Substitutions in a minibinder against an OmpR/PhoB-type domain

The target is an OmpR/PhoB-type domain-containing protein from an Oscillospiraceae bacterium, and the stretch used here may be just one domain of it. Its sequence is: MRVGELLINLTSREVSAGGTRIKLAPREYDLLLFLARNPEQCFTREMLLDMVWGHQFEGGDRTVDTHIKSLREKIRPYNSYITTVWGYGYKFSVHSEN

The site has a hydrophobic patch around F43, M47 and M51, with the acidic E46 and D50 on the same helix as the methionines. Loops contribute C42, H55 and Q56, and a strand contributes Y88.

The starting design is a helical minibinder of 82 residues: SEAERERRNAERRHHLRTAINFWGEMVPRSIRQIAENKRLLAADPSGERGRAYRKDIASLEKALRKRTRKFRENRAALAAVP

Backbone model:
């Protein structure tokens, strides 16, 4: 699966950013994949917890923020693909124009 | 300004409608998942498999309450937007 400069391997669960292999933690991979499969859709932290961590997970919203921060750092310079929608949540967009 | 306030309110309504739709779809999915797990439990109620089904049902019922609350909260918030 290719999304902009990201190559997301669904079988190996490996990710490359601009041709460079990057190592993602399992939940970071799941979060990236979910967002990339739903481009331009805004998800609140609770929605992401429910969809990515599942209904049995009992952690809080800060878990999402921590994973987003780590994921953005690991996919640099394409960190802008993961956009903060202020006051609402996060979305994935390969178009970073205004 | 009045125009800026209206733009913010329109954006807030958009996000709330999106959340209502999201949680609104999750509620009937949860109900169907619970019903399916209850059927599986009735067919195989004992041992480790029965214990796993009961644990899944309890978790899904907790999730259903949360998802229903989120649906209702977002609807109330939308109604409160000017």
């Amino acid at each position: 699966m290719r999304v902009g400069e990201l190559l997301i391997n669904l079988t190996s669960r490996e990710v490359s950013a601009g041709g460079t292999r990057i190592k993602l933690a399992p939940r970071e991979y799941d979060l990236l994949l979910f967002l990339a499969r739903n481009p331009e859709q805004c998800f609140t932290r609770e929605m992401l917890l429910d969809m990515v961590w599942g209904h049995q997970f009992e952690g809080g919203d800060r878990t999402v923020d921590t994973h987003i921060k780590s994921l953005r750092e690991k996919i640099r310079p394409y960190n802008s693909y993961i956009t903060t929608v202020w006051g609402y949540g996060y979305k994935f967009s390969v178009h970073s124009e205004n | 300004s009045e125009a800026e306030r209206e733009r913010r309110n329109a954006e807030r309504r958009h996000h709330l409608r999106t959340a209502i739709n999201f949680w609104g779809e999750m509620v009937p999915r949860s109900i169907r998942q619970i019903a399916e797990n209850k059927r599986l439990l009735a067919a195989d109620p004992s041992g480790e498999r029965g214990r796993a089904y009961r644990k899944d049902i309890a978790s899904l019922e907790k999730a259903l309450r949360k998802r229903t609350r989120k649906f209702r909260e977002n609807r109330a918030a939308l109604a409160a937007v000017p």

On the binder's first helix, H15 lies against target C42 and Y88, while F22, W23 and M26 cover the hydrophobic patch. On its second helix, D56, L60 and A63 meet the target's H55 and Q56 loop, and K66, R67 and K70 pair with the acids. Nothing here is measured in a lab: the structures and the verdicts are both computer predictions. Each mutant is made from, and compared with, the best design so far, called the baseline.

E11D+A19T, both in the first helix, is disfavored by the calculation. Binder E11 only grazes target Y88, and the shorter aspartate makes no lasting contact. The new threonine rests on target M47 and hydrogen-bonds to Y88, but binder M26 comes off target M51 and binder K66 loses its salt bridge to target D50. Added bulk at 19 may shift how the helices sit.

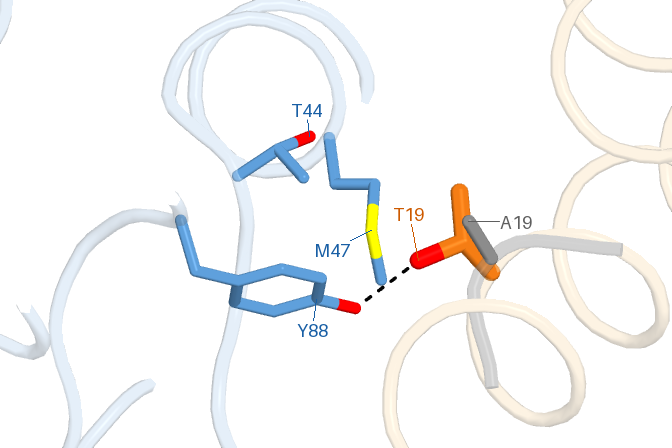
Binder A19T near target T44, M47 and Y88, with the old side chain in gray, the new one in orange and target residues in blue. Each close-up shows one of several predicted models, with close polar atoms joined by dashes; some don't hold up in repeat predictions, and the text doesn't count them.

H15A+W23Y+M26H gives a large predicted loss, and the model cannot place the binder reliably. In the baseline, these first-helix residues cover target C42 and Y88 and the helical face from E46 to M51. Smaller or more polar side chains plausibly bury that surface less well, though the blame cannot be divided.

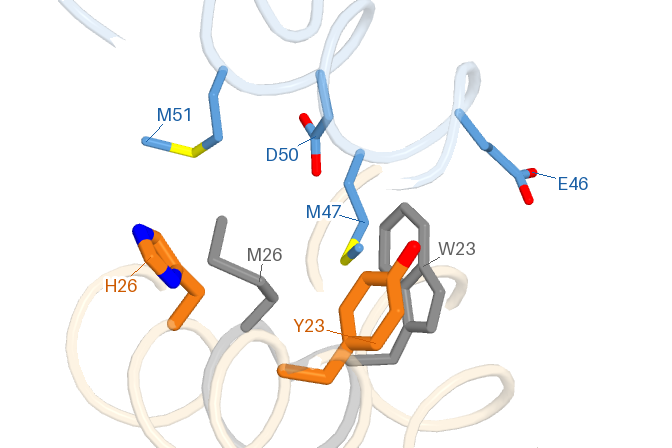
Binder W23Y and M26H with target E46, M47, D50 and M51.

H15F+M26F+D56E underperforms in silico. The phenylalanines keep their predecessors' target partners, C42 and Y88 for position 15 and M51 for position 26. On the second helix, the glutamate hydrogen-bonds to target H55 as well as Q56. These contacts do not explain the loss.

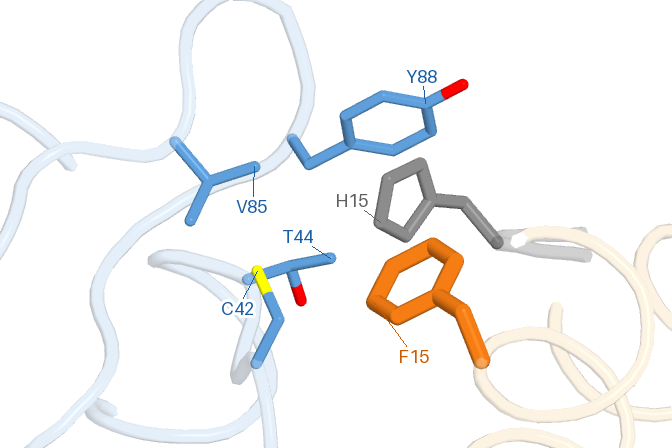
Binder H15F among target C42, T44, V85 and Y88.

R49K+D56E, both in the second helix, is a predicted gain and becomes the baseline. Position 49 has no stable contact before or after, while the longer acid at 56 again adds target H55 to its bond with Q56. That reach is a plausible cause, though it is not isolated, and it suggests the phenylalanines were the trouble in the previous mutant.

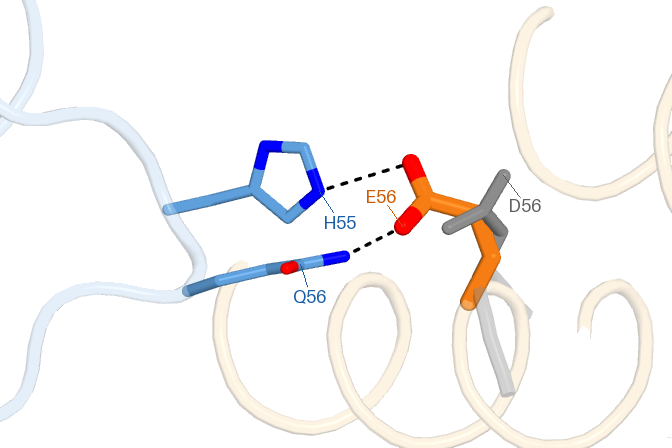
Binder D56E beside target H55 and Q56.

H15Q+P28G, in the first helix, is predicted to boost binding, and both substitutions are carried forward. Glutamine gives up the histidine's contact with target C42 but stays against Y88 and adds a backbone hydrogen bond with it. Position 28 stays out of the interface. Binder F22 now reaches target F34, while binder K62 loses a salt bridge to target E58. The new hydrogen bond may anchor this edge, and removing a proline may relax the helix.

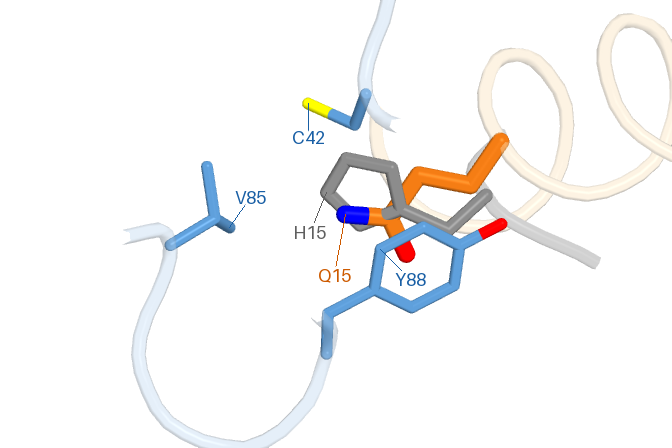
Binder H15Q with target C42, V85 and Y88.

A19G+R67M is strongly disfavored by the calculation, with no dependable binding geometry. Binder A19 had lightly touched target M47 and Y88, and R67, on the second helix, had formed a salt bridge with target D50. Methionine cannot supply that charge and glycine tends to weaken helices, so either could be responsible.

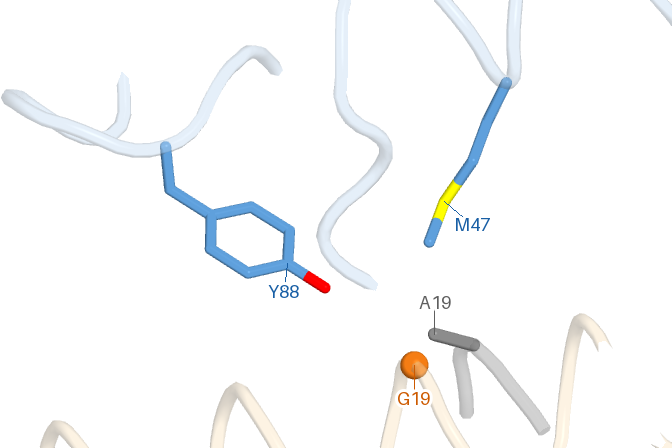
Binder A19G next to target M47 and Y88.

H14Q+A19R+R67E is far less likely to bind, by the model, and its placement is again uncertain. Binder H14, on the first helix, had only brushed target E40. Likelier culprits are a long arginine in an alanine's space and a charge reversal opposite target D50.

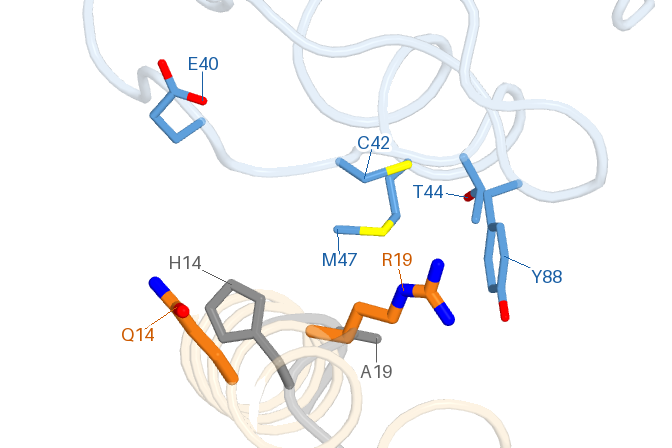
Binder A19R and H14Q with target E40, C42, T44, M47 and Y88.

Q15Y+E56S is a predicted loss. Tyrosine spreads over target C42, V85 and Y88 but lacks the backbone hydrogen bond, and serine appears too short for target Q56. Binder K62 regains target E58, while the binder's F22 and K66 lose target F34 and D50, respectively. Broader packing seems a poor trade for these interactions.

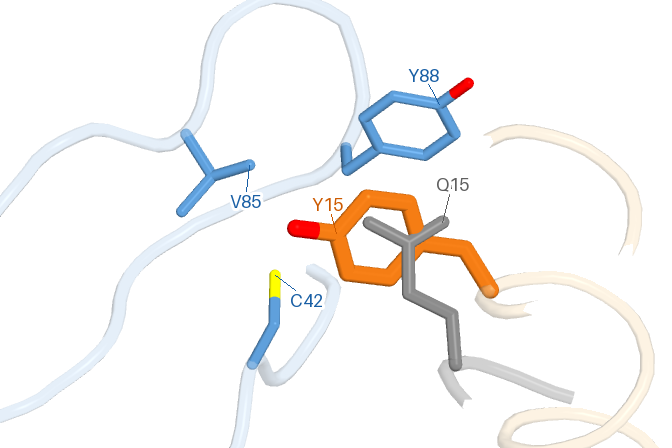
Binder Q15Y against target C42, V85 and Y88.

E56L+A63L is predicted to diminish binding. Leucine 56 swaps the hydrogen bond to target Q56 for contact with H55, and leucine 63 extends from target H55 to G54. Binder R67 leans further onto target D50, but binder Q15 loses its backbone bond with target Y88. This polar loop may have little use for added hydrophobic bulk.

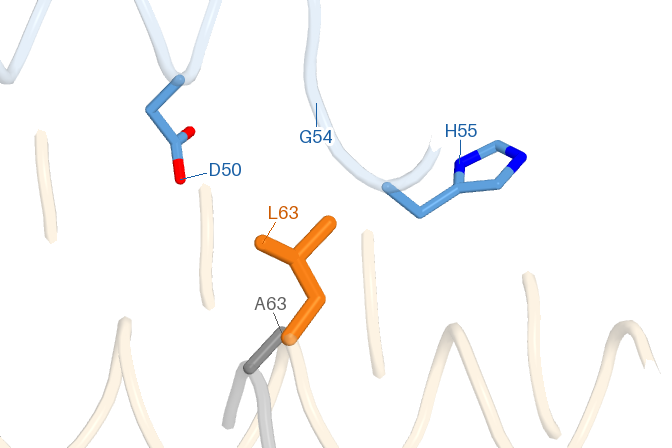
Binder A63L near target D50, G54 and H55.

T18D+M26L+R67A underperforms badly in silico and yields no trustworthy complex. Binder T18, on the first helix, had skimmed target Q41, C42 and F43, where a charge could be costly to bury. The mutant also alters the side chain lying on target M51 and again removes the arginine paired with target D50.

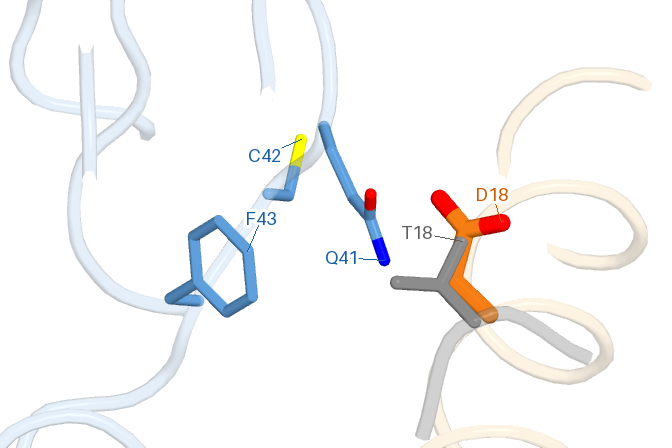
Binder T18D beside target Q41, C42 and F43.

Q15R+L60M+K66R is a large predicted loss. The new side chains keep the old target partners, Y88, H55 and D50 respectively. The backbone hydrogen bond at 15 disappears, as does binder F22's contact with target F34, but these changes hardly account for so large a drop.

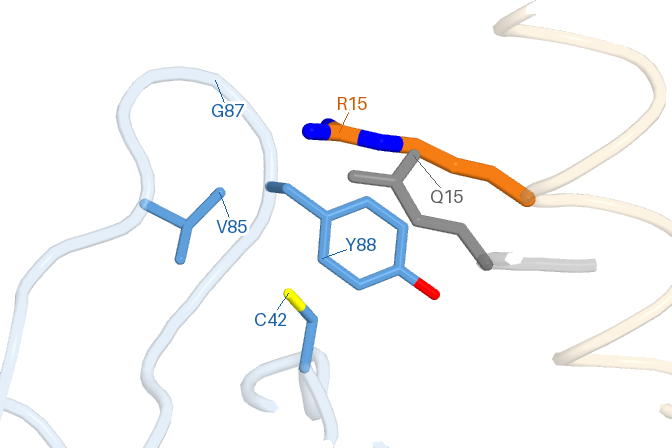
Binder Q15R with target C42, V85, G87 and Y88.

S59R+R67S, both in the second helix, is predicted to diminish binding sharply, and no convincing arrangement emerges. Binder S59 had sat lightly against target H55 and Q56. An arginine there may crowd the loop, and it apparently cannot stand in for the one that faced target D50.

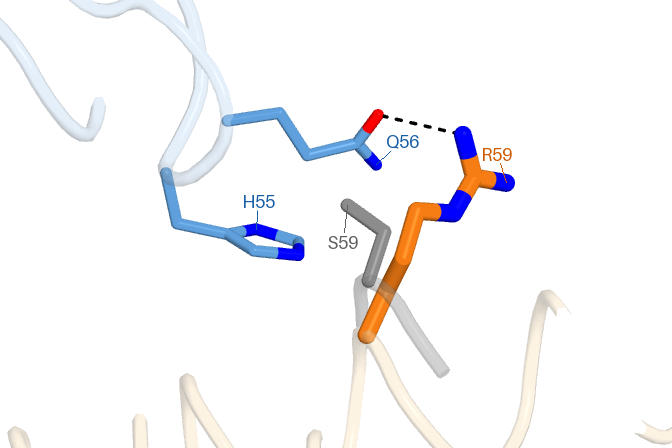
Binder S59R next to target H55 and Q56.

A19Y+K66Y is heavily disfavored by the calculation. Tyrosine 19 does more than the alanine did, contacting target T44 and M47 and hydrogen-bonding to the backbone of C42. However, binder Q15 loses its bond with target Y88, and tyrosine 66 trades the salt bridge to target D50 for a glancing touch on E46. Crowding, lost charge or both could outweigh the new contacts.

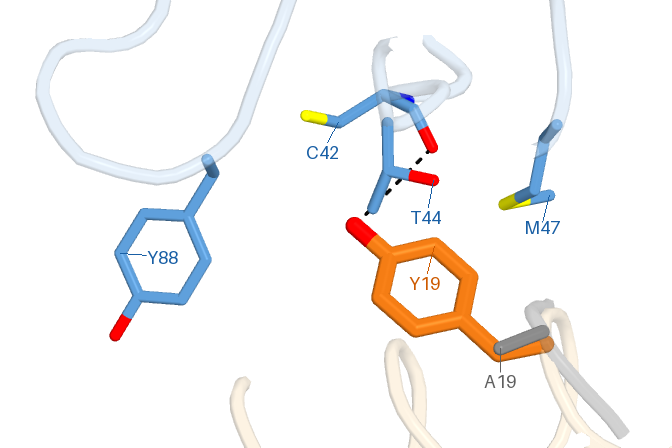
Binder A19Y among target C42, T44, M47 and Y88.

L60I+K70Y, in the second helix, is less likely to bind, by the model. The beta-branched isoleucine scarcely reaches target H55, and tyrosine stays against target E46 without the lysine's salt bridge. Binder K62 picks up target E58, but the binder's F22, E56 and K66 let go of target F34, Q56 and D50, respectively.

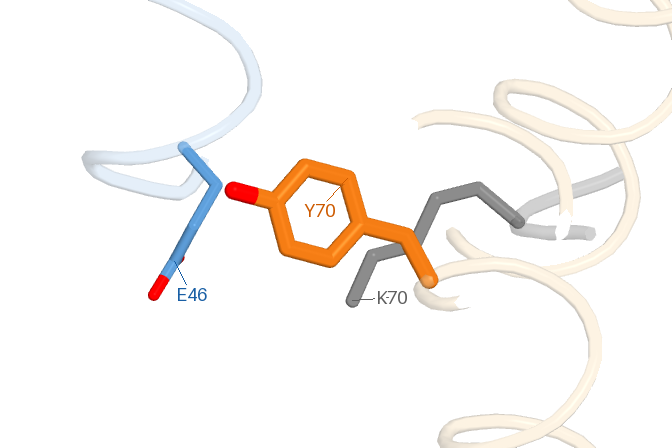
Binder K70Y beside target E46.

Q15M+E56R+K70G brings a large predicted loss. Methionine touches target C42 and Y88 without the backbone bond, arginine fails to hold target Q56, and glycine abandons target E46. The binder's F22, L60 and K66 also lose target F34, H55 and D50, respectively, suggesting that both helices loosen.

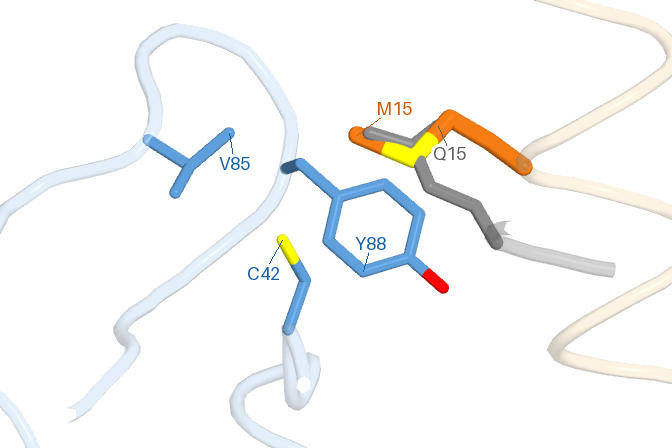
Binder Q15M near target C42, V85 and Y88.

T18Y+K70Y performs about the same in silico, so the baseline stands. Tyrosine 18 turns a marginal contact into packing against target Q41, F43 and M47. Tyrosine 70 again forfeits its salt bridge, with the same changes at binder F22, K62 and K66 as in L60I+K70Y. Perhaps the packing at 18 offsets that cost, or perhaps K70Y costs little and L60I caused the earlier loss.

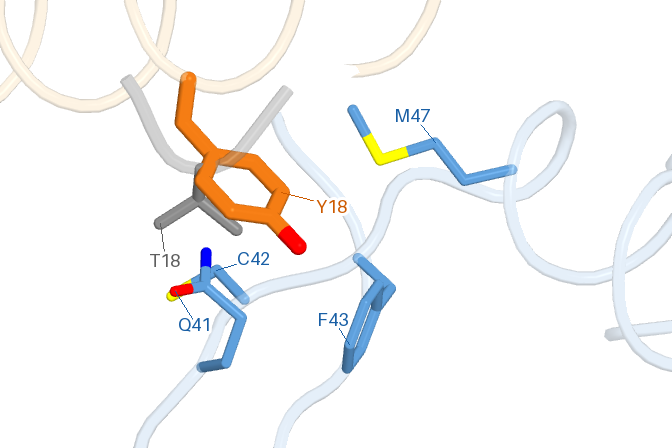
Binder T18Y with target Q41, C42, F43 and M47.

F22L+A63L is much less likely to bind, by the model. Leucine 22 keeps target F43 and M51 but misses F34 and M47, which the ring had covered. Leucine 63 remains on target H55, and binder Q15 loses its backbone bond, as it did in E56L+A63L. An underfilled hydrophobic patch is a reasonable explanation, although A63L may contribute.

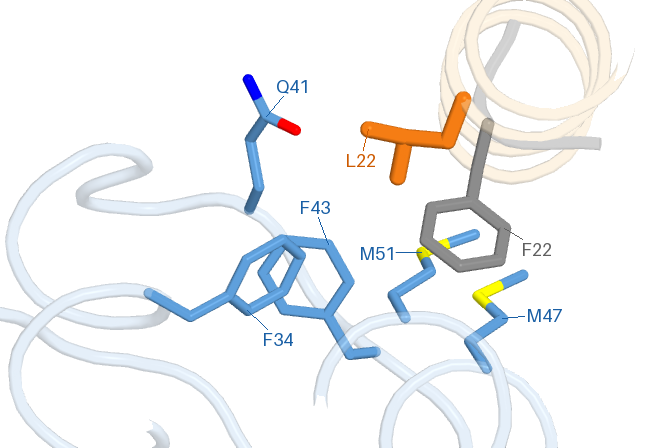
Binder F22L among target F34, Q41, F43, M47 and M51.

R8E+H14A+Q33L, all in the first helix, outperforms the baseline in silico and is kept. None of the new side chains makes a lasting target contact, and binder H14's faint touch on target E40 is gone. The contacts leave the gain unexplained, though a steadier helix is one possibility.

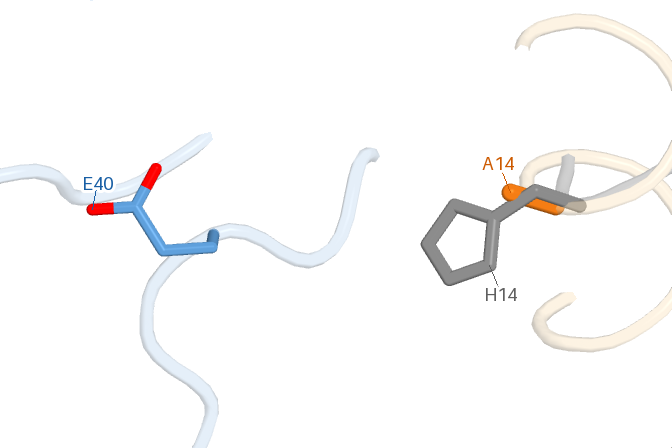
Binder H14A near target E40.

The best design overall is therefore R8E+H14A+H15Q+P28G+Q33L+R49K+D56E, which the calculation strongly favors over the start and whose interface is confidently predicted. Its sequence is: SEAERERENAERRAQLRTAINFWGEMVGRSIRLIAENKRLLAADPSGEKGRAYRKEIASLEKALRKRTRKFRENRAALAAVP

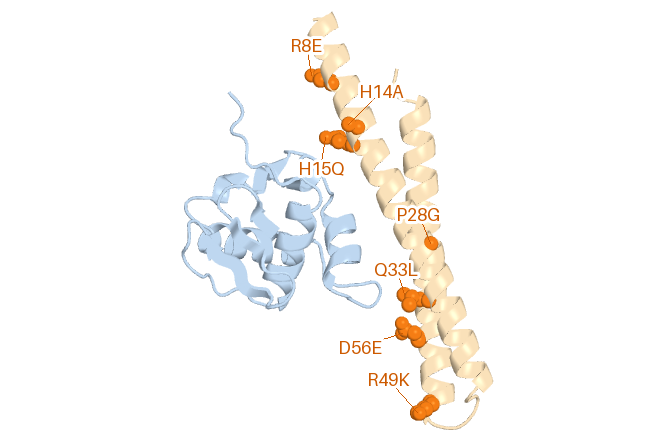
The whole final complex, with the target in pale blue, the binder in pale orange and side chains that differ from the start as orange spheres.

On the binder's first helix, the predictions favor large hydrophobic side chains, F22, W23 and M26, over target F34, M47 and M51. They favor glutamine at 15, with its backbone hydrogen bond to target Y88, and alanine at 19. Position 18 rests on target F43 as threonine and appears to tolerate tyrosine. On the second helix they favor E56 hydrogen-bonding to target Q56, with binder S59 bonding to target H55 and binder L60 and A63 packed against it. Positive charges face the acids: in the final model, binder R67 pairs with target D50, and binder K66 and K70 both pair with target E46.

What to avoid is less certain, because substitutions always came in groups. The clearest warning is replacing binder R67, since every mutant that does so lacks a reliable predicted complex. The predictions also disfavor mutants that shrink the aromatics at 22 or 23, replace the alanines at 19 or 63, or give up the hydrogen bonds at 15 and 56, even where the new side chain touches more of the target.